The target was glutathione-dependent formaldehyde-activating GFA from Alphaproteobacteria.

Target sequence: MPANPFNTPPPYEGGCACGAVRYRIEAETIGSRVCHCRICQKAMASPFLAVASFPKKAVTVTGETARWRSSERLWRHFCPKCGSSVTLEPLDGDRLGFPLATLDDPQSINPEMHIWVSAKVPWLMLSDGLPQYPEGSPEPYRTA

Starting nanobody (both chains numbered sequentially): EVQLVESGGGLVQAGGSLRLSCVASGISIDDRWLAWYRQPPGNERDWVATILLDRIKYADSVKGRFTVSRDNAKNTLYLQMNSLEPEDTATYYCWDWNNQIWGQGTLVTVSS

Structure prediction before any mutation:
């Protein structure tokens, strides 16, 4: 899967609402998506989570996060001062996810699909032309 | 099964024009995320242009010379290439983002 031509090139910078946690990413995303699952809805207090994934080795994070285990396969990191969700860390693999809303320029990375649309709130209409999956995507990431 | 078939490539003099076609089968091209890529001889595949709904974006090297369009009745994506340069010599591919499928390619050779 080629790089998304709508994205601006790296680096990307972002962080929590209060500034205590910051990150810098030196690589293109390996995949980005809007997740409609109930865990993401509750964790973000929002109808969905728009998230992009990156190789861990391309990421530098400064400041301290707290974390919680939202599933058998995922840590979610947040700023303990302001509560912003900052990083999603799968237990398996060498990638990190970042909510697009925490980017300094949230338009620099564009979603490529919707996942878990089976749990999408019915009052939100999707008309962006992106692929929609009832649950997970079969091939969510670019190969290194 | 979804298939993309490119055509319209050939030999053309510098300054000339060509129109490439990408005919889709097994899907409607309506509202799909589609793109043109090209692979120059001995080089990697480069992005040329993309279309998603009303969003169209071009690589800087082709802006103002190339135009993407589609004809829903023919289920075909087009690439109109004007003011061709020898550096445009490549095999041109259609890409479907939704299914992550390439076409077979069509060769364009621009002579000086």

All structures and binding effects here were computed rather than measured.

## Mutant 1: L53I

Benchmarked against the starting design, L53I ranked about equally for predicted binding. In the binder's CDR2, leucine and isoleucine both rested against the target's D128 and G129, so moving the branch point seemed to matter little. The parent kept leucine.

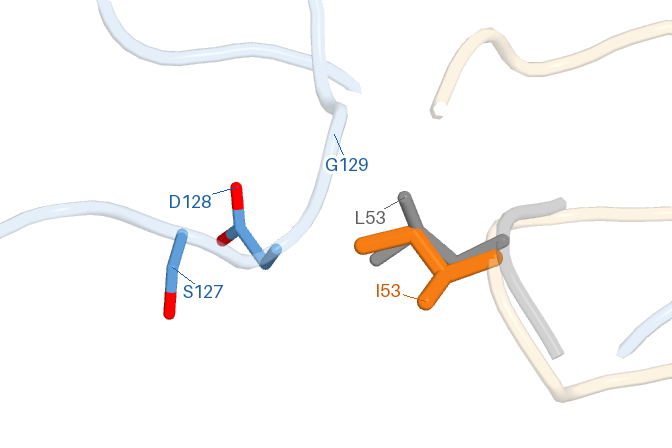
L53I beside target S127, D128 and G129, with the old side chain gray, the new one orange and target residues blue. These views use one predicted model apiece and draw its polar contacts as dashes; the description keeps to bonds found in a majority of the models.

## Mutant 2: W33L

In silico, the affinity of W33L fell far below the parent's. The CDR1 tryptophan had touched target N4, F6, E112 and L130. Leucine may have failed to replace that packing, but the mutant could not be placed reliably on the target, leaving the cause uncertain. It was dropped.

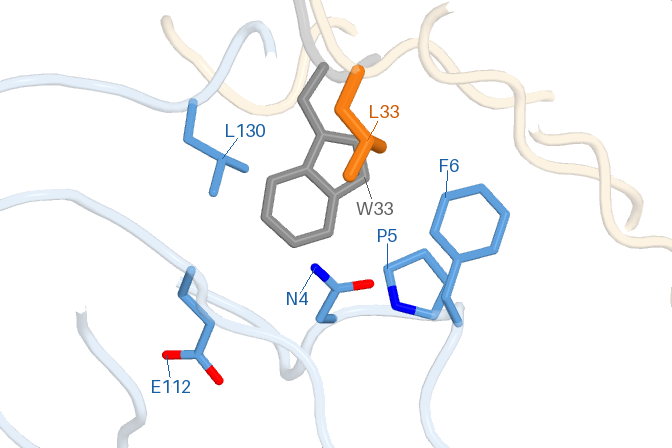
W33L near target N4, P5, F6, E112 and L130.

## Mutant 3: K57H

Predicted binding after K57H was weaker. The CDR2 lysine had packed against target F6 and hydrogen-bonded to the backbone of P5. Histidine kept only the packing, perhaps being too short to reach the backbone. Binder W97 also traded target A3 and N4 for E112 and P131, and binder L53 lost target G129. Lysine stayed.

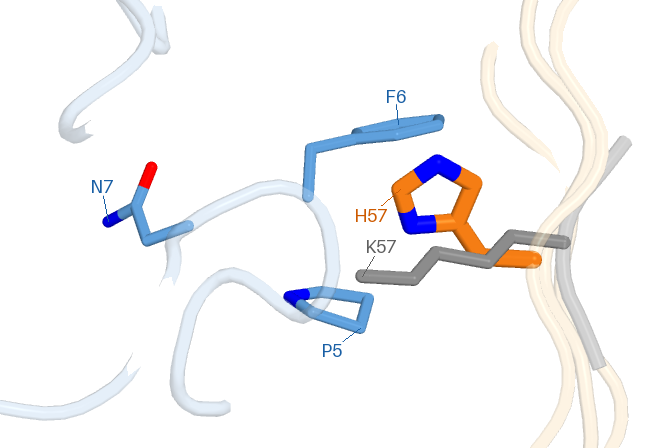
K57H beside target P5, F6 and N7.

## Mutant 4: L52F

Our model estimated that L52F sharply diminished binding. The CDR2 leucine had lain against target F6 and G129, but phenylalanine gave no trustworthy bound structure, so there were no new contacts to explain the loss. The parent was unchanged.

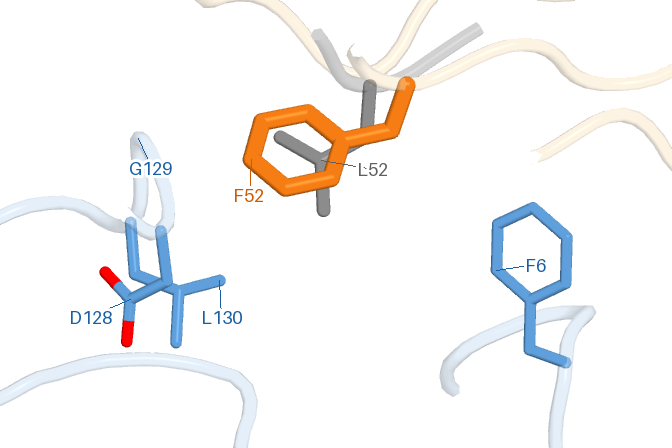
L52F near target F6, D128, G129 and L130.

## Mutant 5: L52W

L52W was predicted to favor binding to the target. Tryptophan kept leucine's contact with target F6, exchanged G129 for N110 and L130, and hydrogen-bonded to the backbone of D128. Its ring NH is a donor that leucine and phenylalanine both lack, which may explain why this aromatic suited the site when the smaller one had not.

Elsewhere, binder W97 gained packing and a backbone hydrogen bond with target E112, while binder W33 lost its contact with target F6. This mutant became the parent.

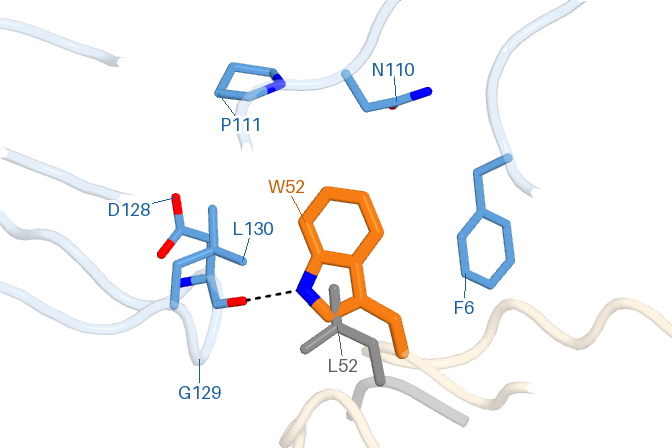
L52W among target F6, N110, P111, D128, G129 and L130.

## Mutant 6: D31N+Q100R

Carrying D31N+Q100R, the modelled complex appeared more stable than the parent's. In CDR1, D31 had only grazed target S127, D128 and G129, whereas asparagine hydrogen-bonded to the backbone of S127. The swap also removed a negative charge near the acidic D128.

In CDR3, Q100 had simply leaned on target E139. Arginine formed a salt bridge with it and packed against target M1. Either mutation could have helped, and neither was tested alone. Both were carried forward.

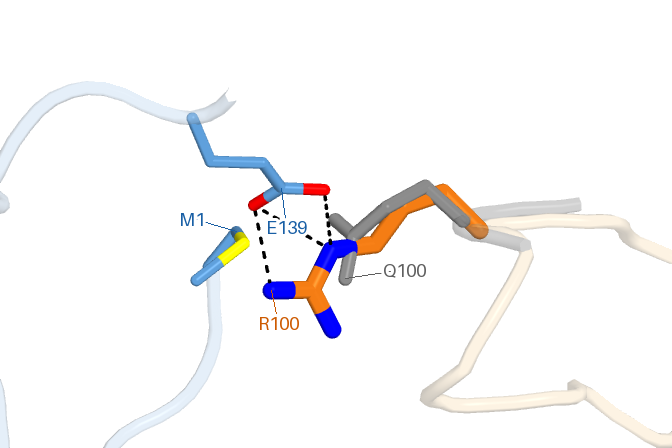
Q100R with target M1 and E139.

## Mutant 7: R100F

Against the new parent, R100F ranked far lower for predicted binding. Phenylalanine still touched target M1 and E139, but could not form arginine's salt bridge. That suggested that a nonpolar ring was a poor partner for the glutamate, even when it filled the space. Arginine was retained.

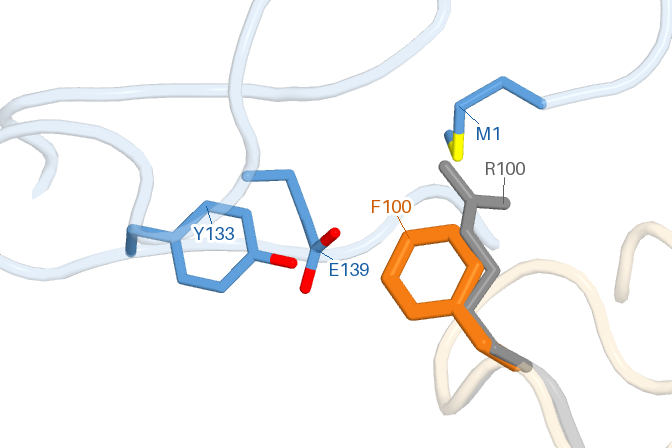
R100F near target M1, Y133 and E139.

## Mutant 8: R55Y+R100K

The computed affinity of R55Y+R100K declined steeply relative to the parent. In CDR2, R55 had packed against target F6 and hydrogen-bonded to N110, and tyrosine preserved only the packing. Lysine at binder position 100 kept both the target M1 contact and the E139 salt bridge.

The missing bond to N110 was the more visible suspect, but a cost from lysine could not be excluded. Neither mutation was kept.

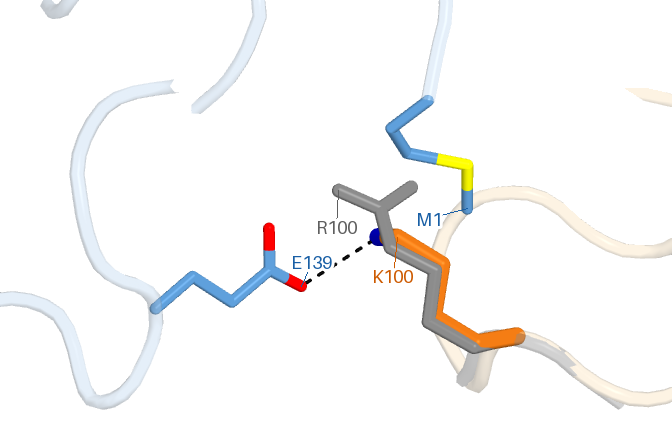
R100K with target M1 and E139.

## Mutant 9: W33I

Binding after W33I was predicted to be stronger. By now, binder W33 touched only target N4 and E112, and isoleucine traded these for P5, a natural partner for a compact hydrophobic side chain. Binder W97 also gained contacts with target P2 and A3, including a hydrogen bond to the A3 backbone, perhaps because it had more room.

Leucine had fared badly here, but in a parent where W33 also covered target F6 and L130. The difference could reflect isoleucine's shape, the changed surroundings, or both. W33I joined the parent.

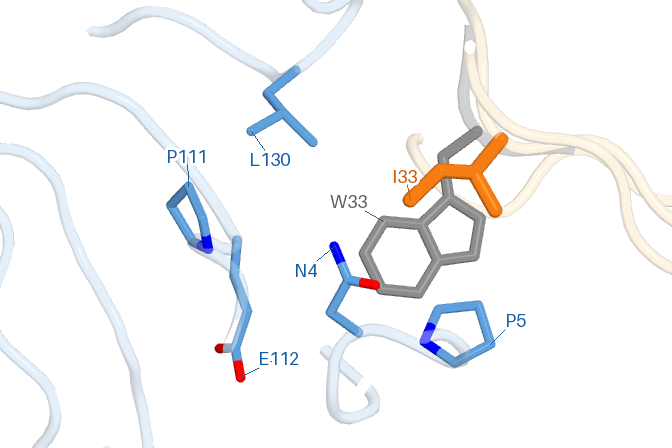
W33I among target N4, P5, P111, E112 and L130.

## Mutant 10: I56T+W97R

Our model estimated that I56T+W97R reduced binding. Binder position 56, in CDR2, only brushed target F6 with either side chain. In CDR3, W97 had spread across target M1, P2, A3, P5 and E112 and bonded to the A3 backbone. Arginine instead touched target N4, formed a salt bridge with E112 and hydrogen-bonded to the backbones of P2 and I30.

The binder shifted on the target, and three interactions disappeared: binder N31 with target S127, binder I33 with target P5, and binder W52 with target D128. The pair was discarded.

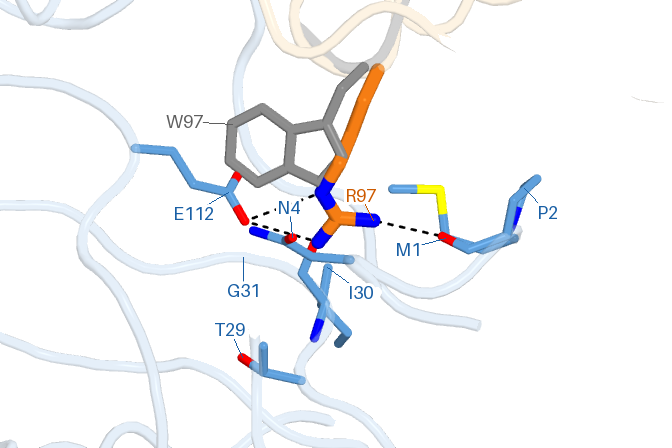
W97R near target M1, P2, N4, I30 and E112, with the old binder laid onto the new pose.

## Mutant 11: W97R

On its own, W97R was predicted to disfavor binding. Arginine again paired with target E112 and bonded to the backbones of target P2 and I30, now adding T29. Binder R32 found a hydrogen bond to target Y133.

Yet the binder moved again and lost the same three interactions, so W97R was enough to cause that rearrangement. The new polar contacts apparently could not repay those losses and the removal of tryptophan's broad packing surface. W97 stayed.

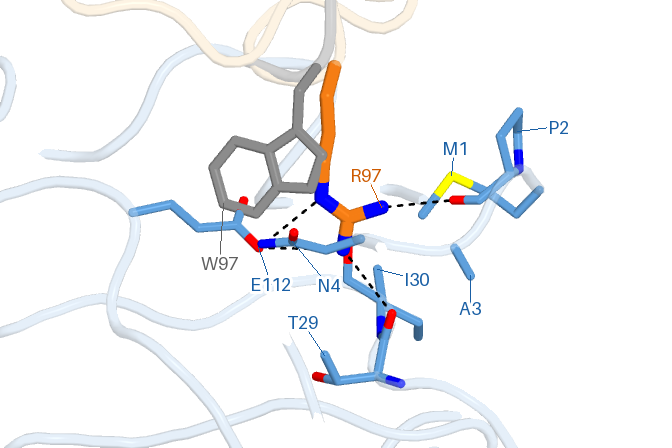
W97R near target P2, A3, T29, I30 and E112, with the old binder laid onto the new pose.

## Mutant 12: D30S+W97R

With D30S+W97R, the predicted complex appeared much less stable than the parent's. Binder D30, in CDR1, had lightly touched target G129, while serine made no lasting contact. R97 again bridged to target E112 in a shifted pose, with the same three losses.

The drop was larger than for W97R alone, hinting that D30S added a cost, although so faint a contact did little to explain it. Neither mutation was adopted.

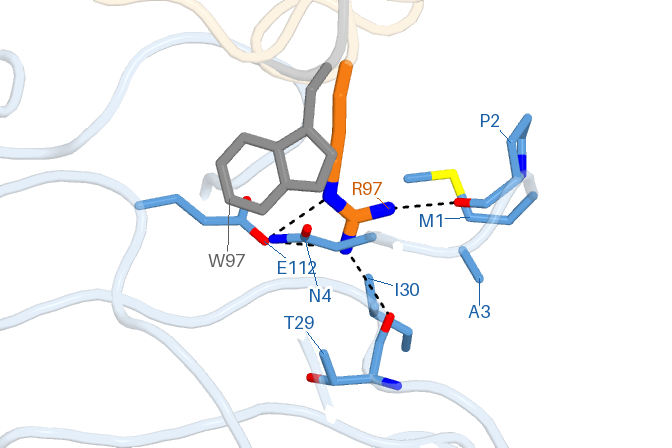
W97R near target M1, P2, N4, T29 and E112, with the old binder laid onto the new pose.

## Mutant 13: N31Y+I56V

Compared with the parent, N31Y+I56V ranked much lower for predicted binding. Tyrosine lay against target D128 in place of asparagine's hydrogen bond to the S127 backbone, and binder R55 lost its bond to target N110. Valine, like isoleucine, hardly reached target F6. The lost bonds made N31Y the likelier cause, though it was not isolated. The parent stood.

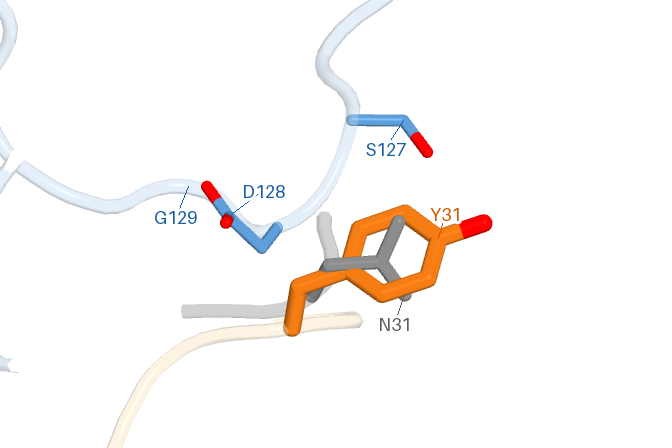
N31Y beside target S127, D128 and G129.

## Mutant 14: I29V+W97R

In silico, the affinity of I29V+W97R declined relative to the parent. Binder position 29, in CDR1, had no persistent target contact as either isoleucine or valine. R97 again exchanged tryptophan's packing for the target E112 salt bridge and backbone bonds, and the displaced binder lost the same three interactions. The result resembled W97R alone, and the mutant was set aside.

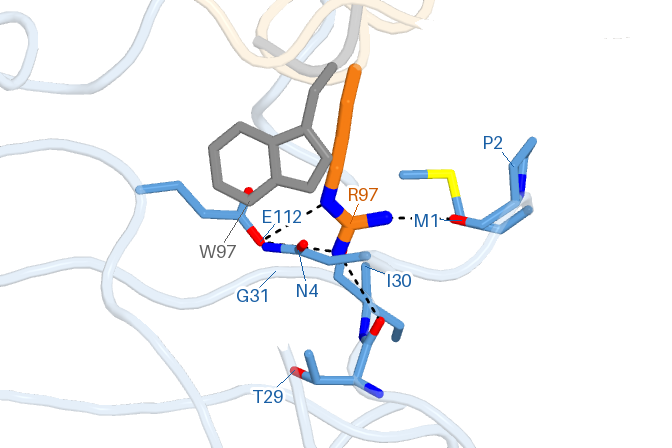
W97R near target P2, N4, T29, I30 and E112, with the old binder laid onto the new pose.

## Mutant 15: I56T

Predicted binding after I56T was about the same. Both side chains only skimmed target F6, which probably explained why a polar replacement was tolerated. This also pointed to W97R as the source of the loss in mutant 10. The parent kept isoleucine.

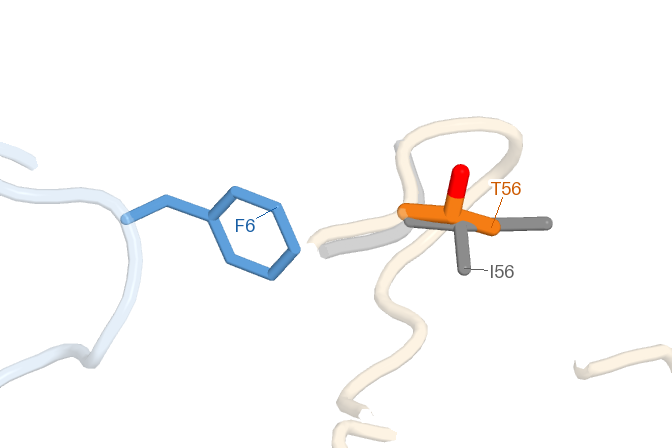
I56T near target F6.

## What this target wants

The best design was mutant 9, carrying D31N+W33I+L52W+Q100R. Its predicted binding was far better than the starting nanobody's, and its interface was modelled with confidence.

Final sequence: EVQLVESGGGLVQAGGSLRLSCVASGISIDNRILAWYRQPPGNERDWVATIWLDRIKYADSVKGRFTVSRDNAKNTLYLQMNSLEPEDTATYYCWDWNNRIWGQGTLVTVSS

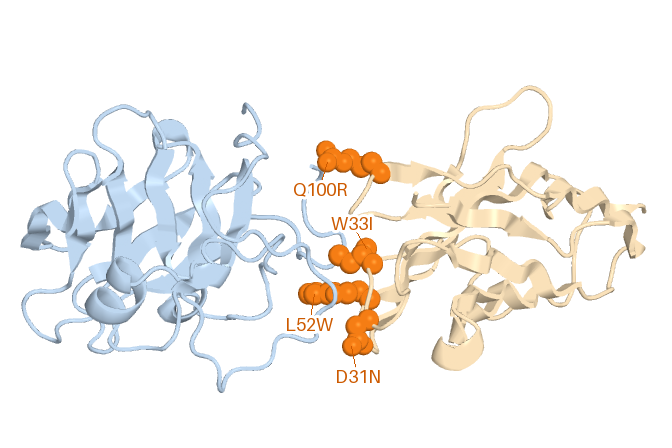
The final complex, with the target pale blue, the binder pale orange and side chains that differ from the start as orange spheres.

The predictions favored a binder that packed against the target's loops and hydrogen-bonded to their exposed backbone. At the target's N-terminus, that meant a broad tryptophan at binder position 97, a compact isoleucine at 33 against P5, and a long lysine at 57 reaching the P5 backbone. Binder T50, never varied, also supported target P5 and F6.

Binder position 52 favored tryptophan, spanning target F6, N110 and L130 while bonding to D128. The best design also placed binder N31 at the target's S127 backbone, binder R55 at target N110, and a positive binder R100 against target E139. The untested binder N98 held target G129 and P131. Binder positions 53 and 56 tolerated isoleucine and threonine, respectively.

The predictions argued against phenylalanine at binder positions 52 or 100, histidine at 57 and, in the starting background, leucine at 33. Tyrosine at 31 or 55 was also suspect, though each was tested only in a pair. Arginine at 97 was consistently disfavored, as its new salt bridge came with a shift that broke several other contacts.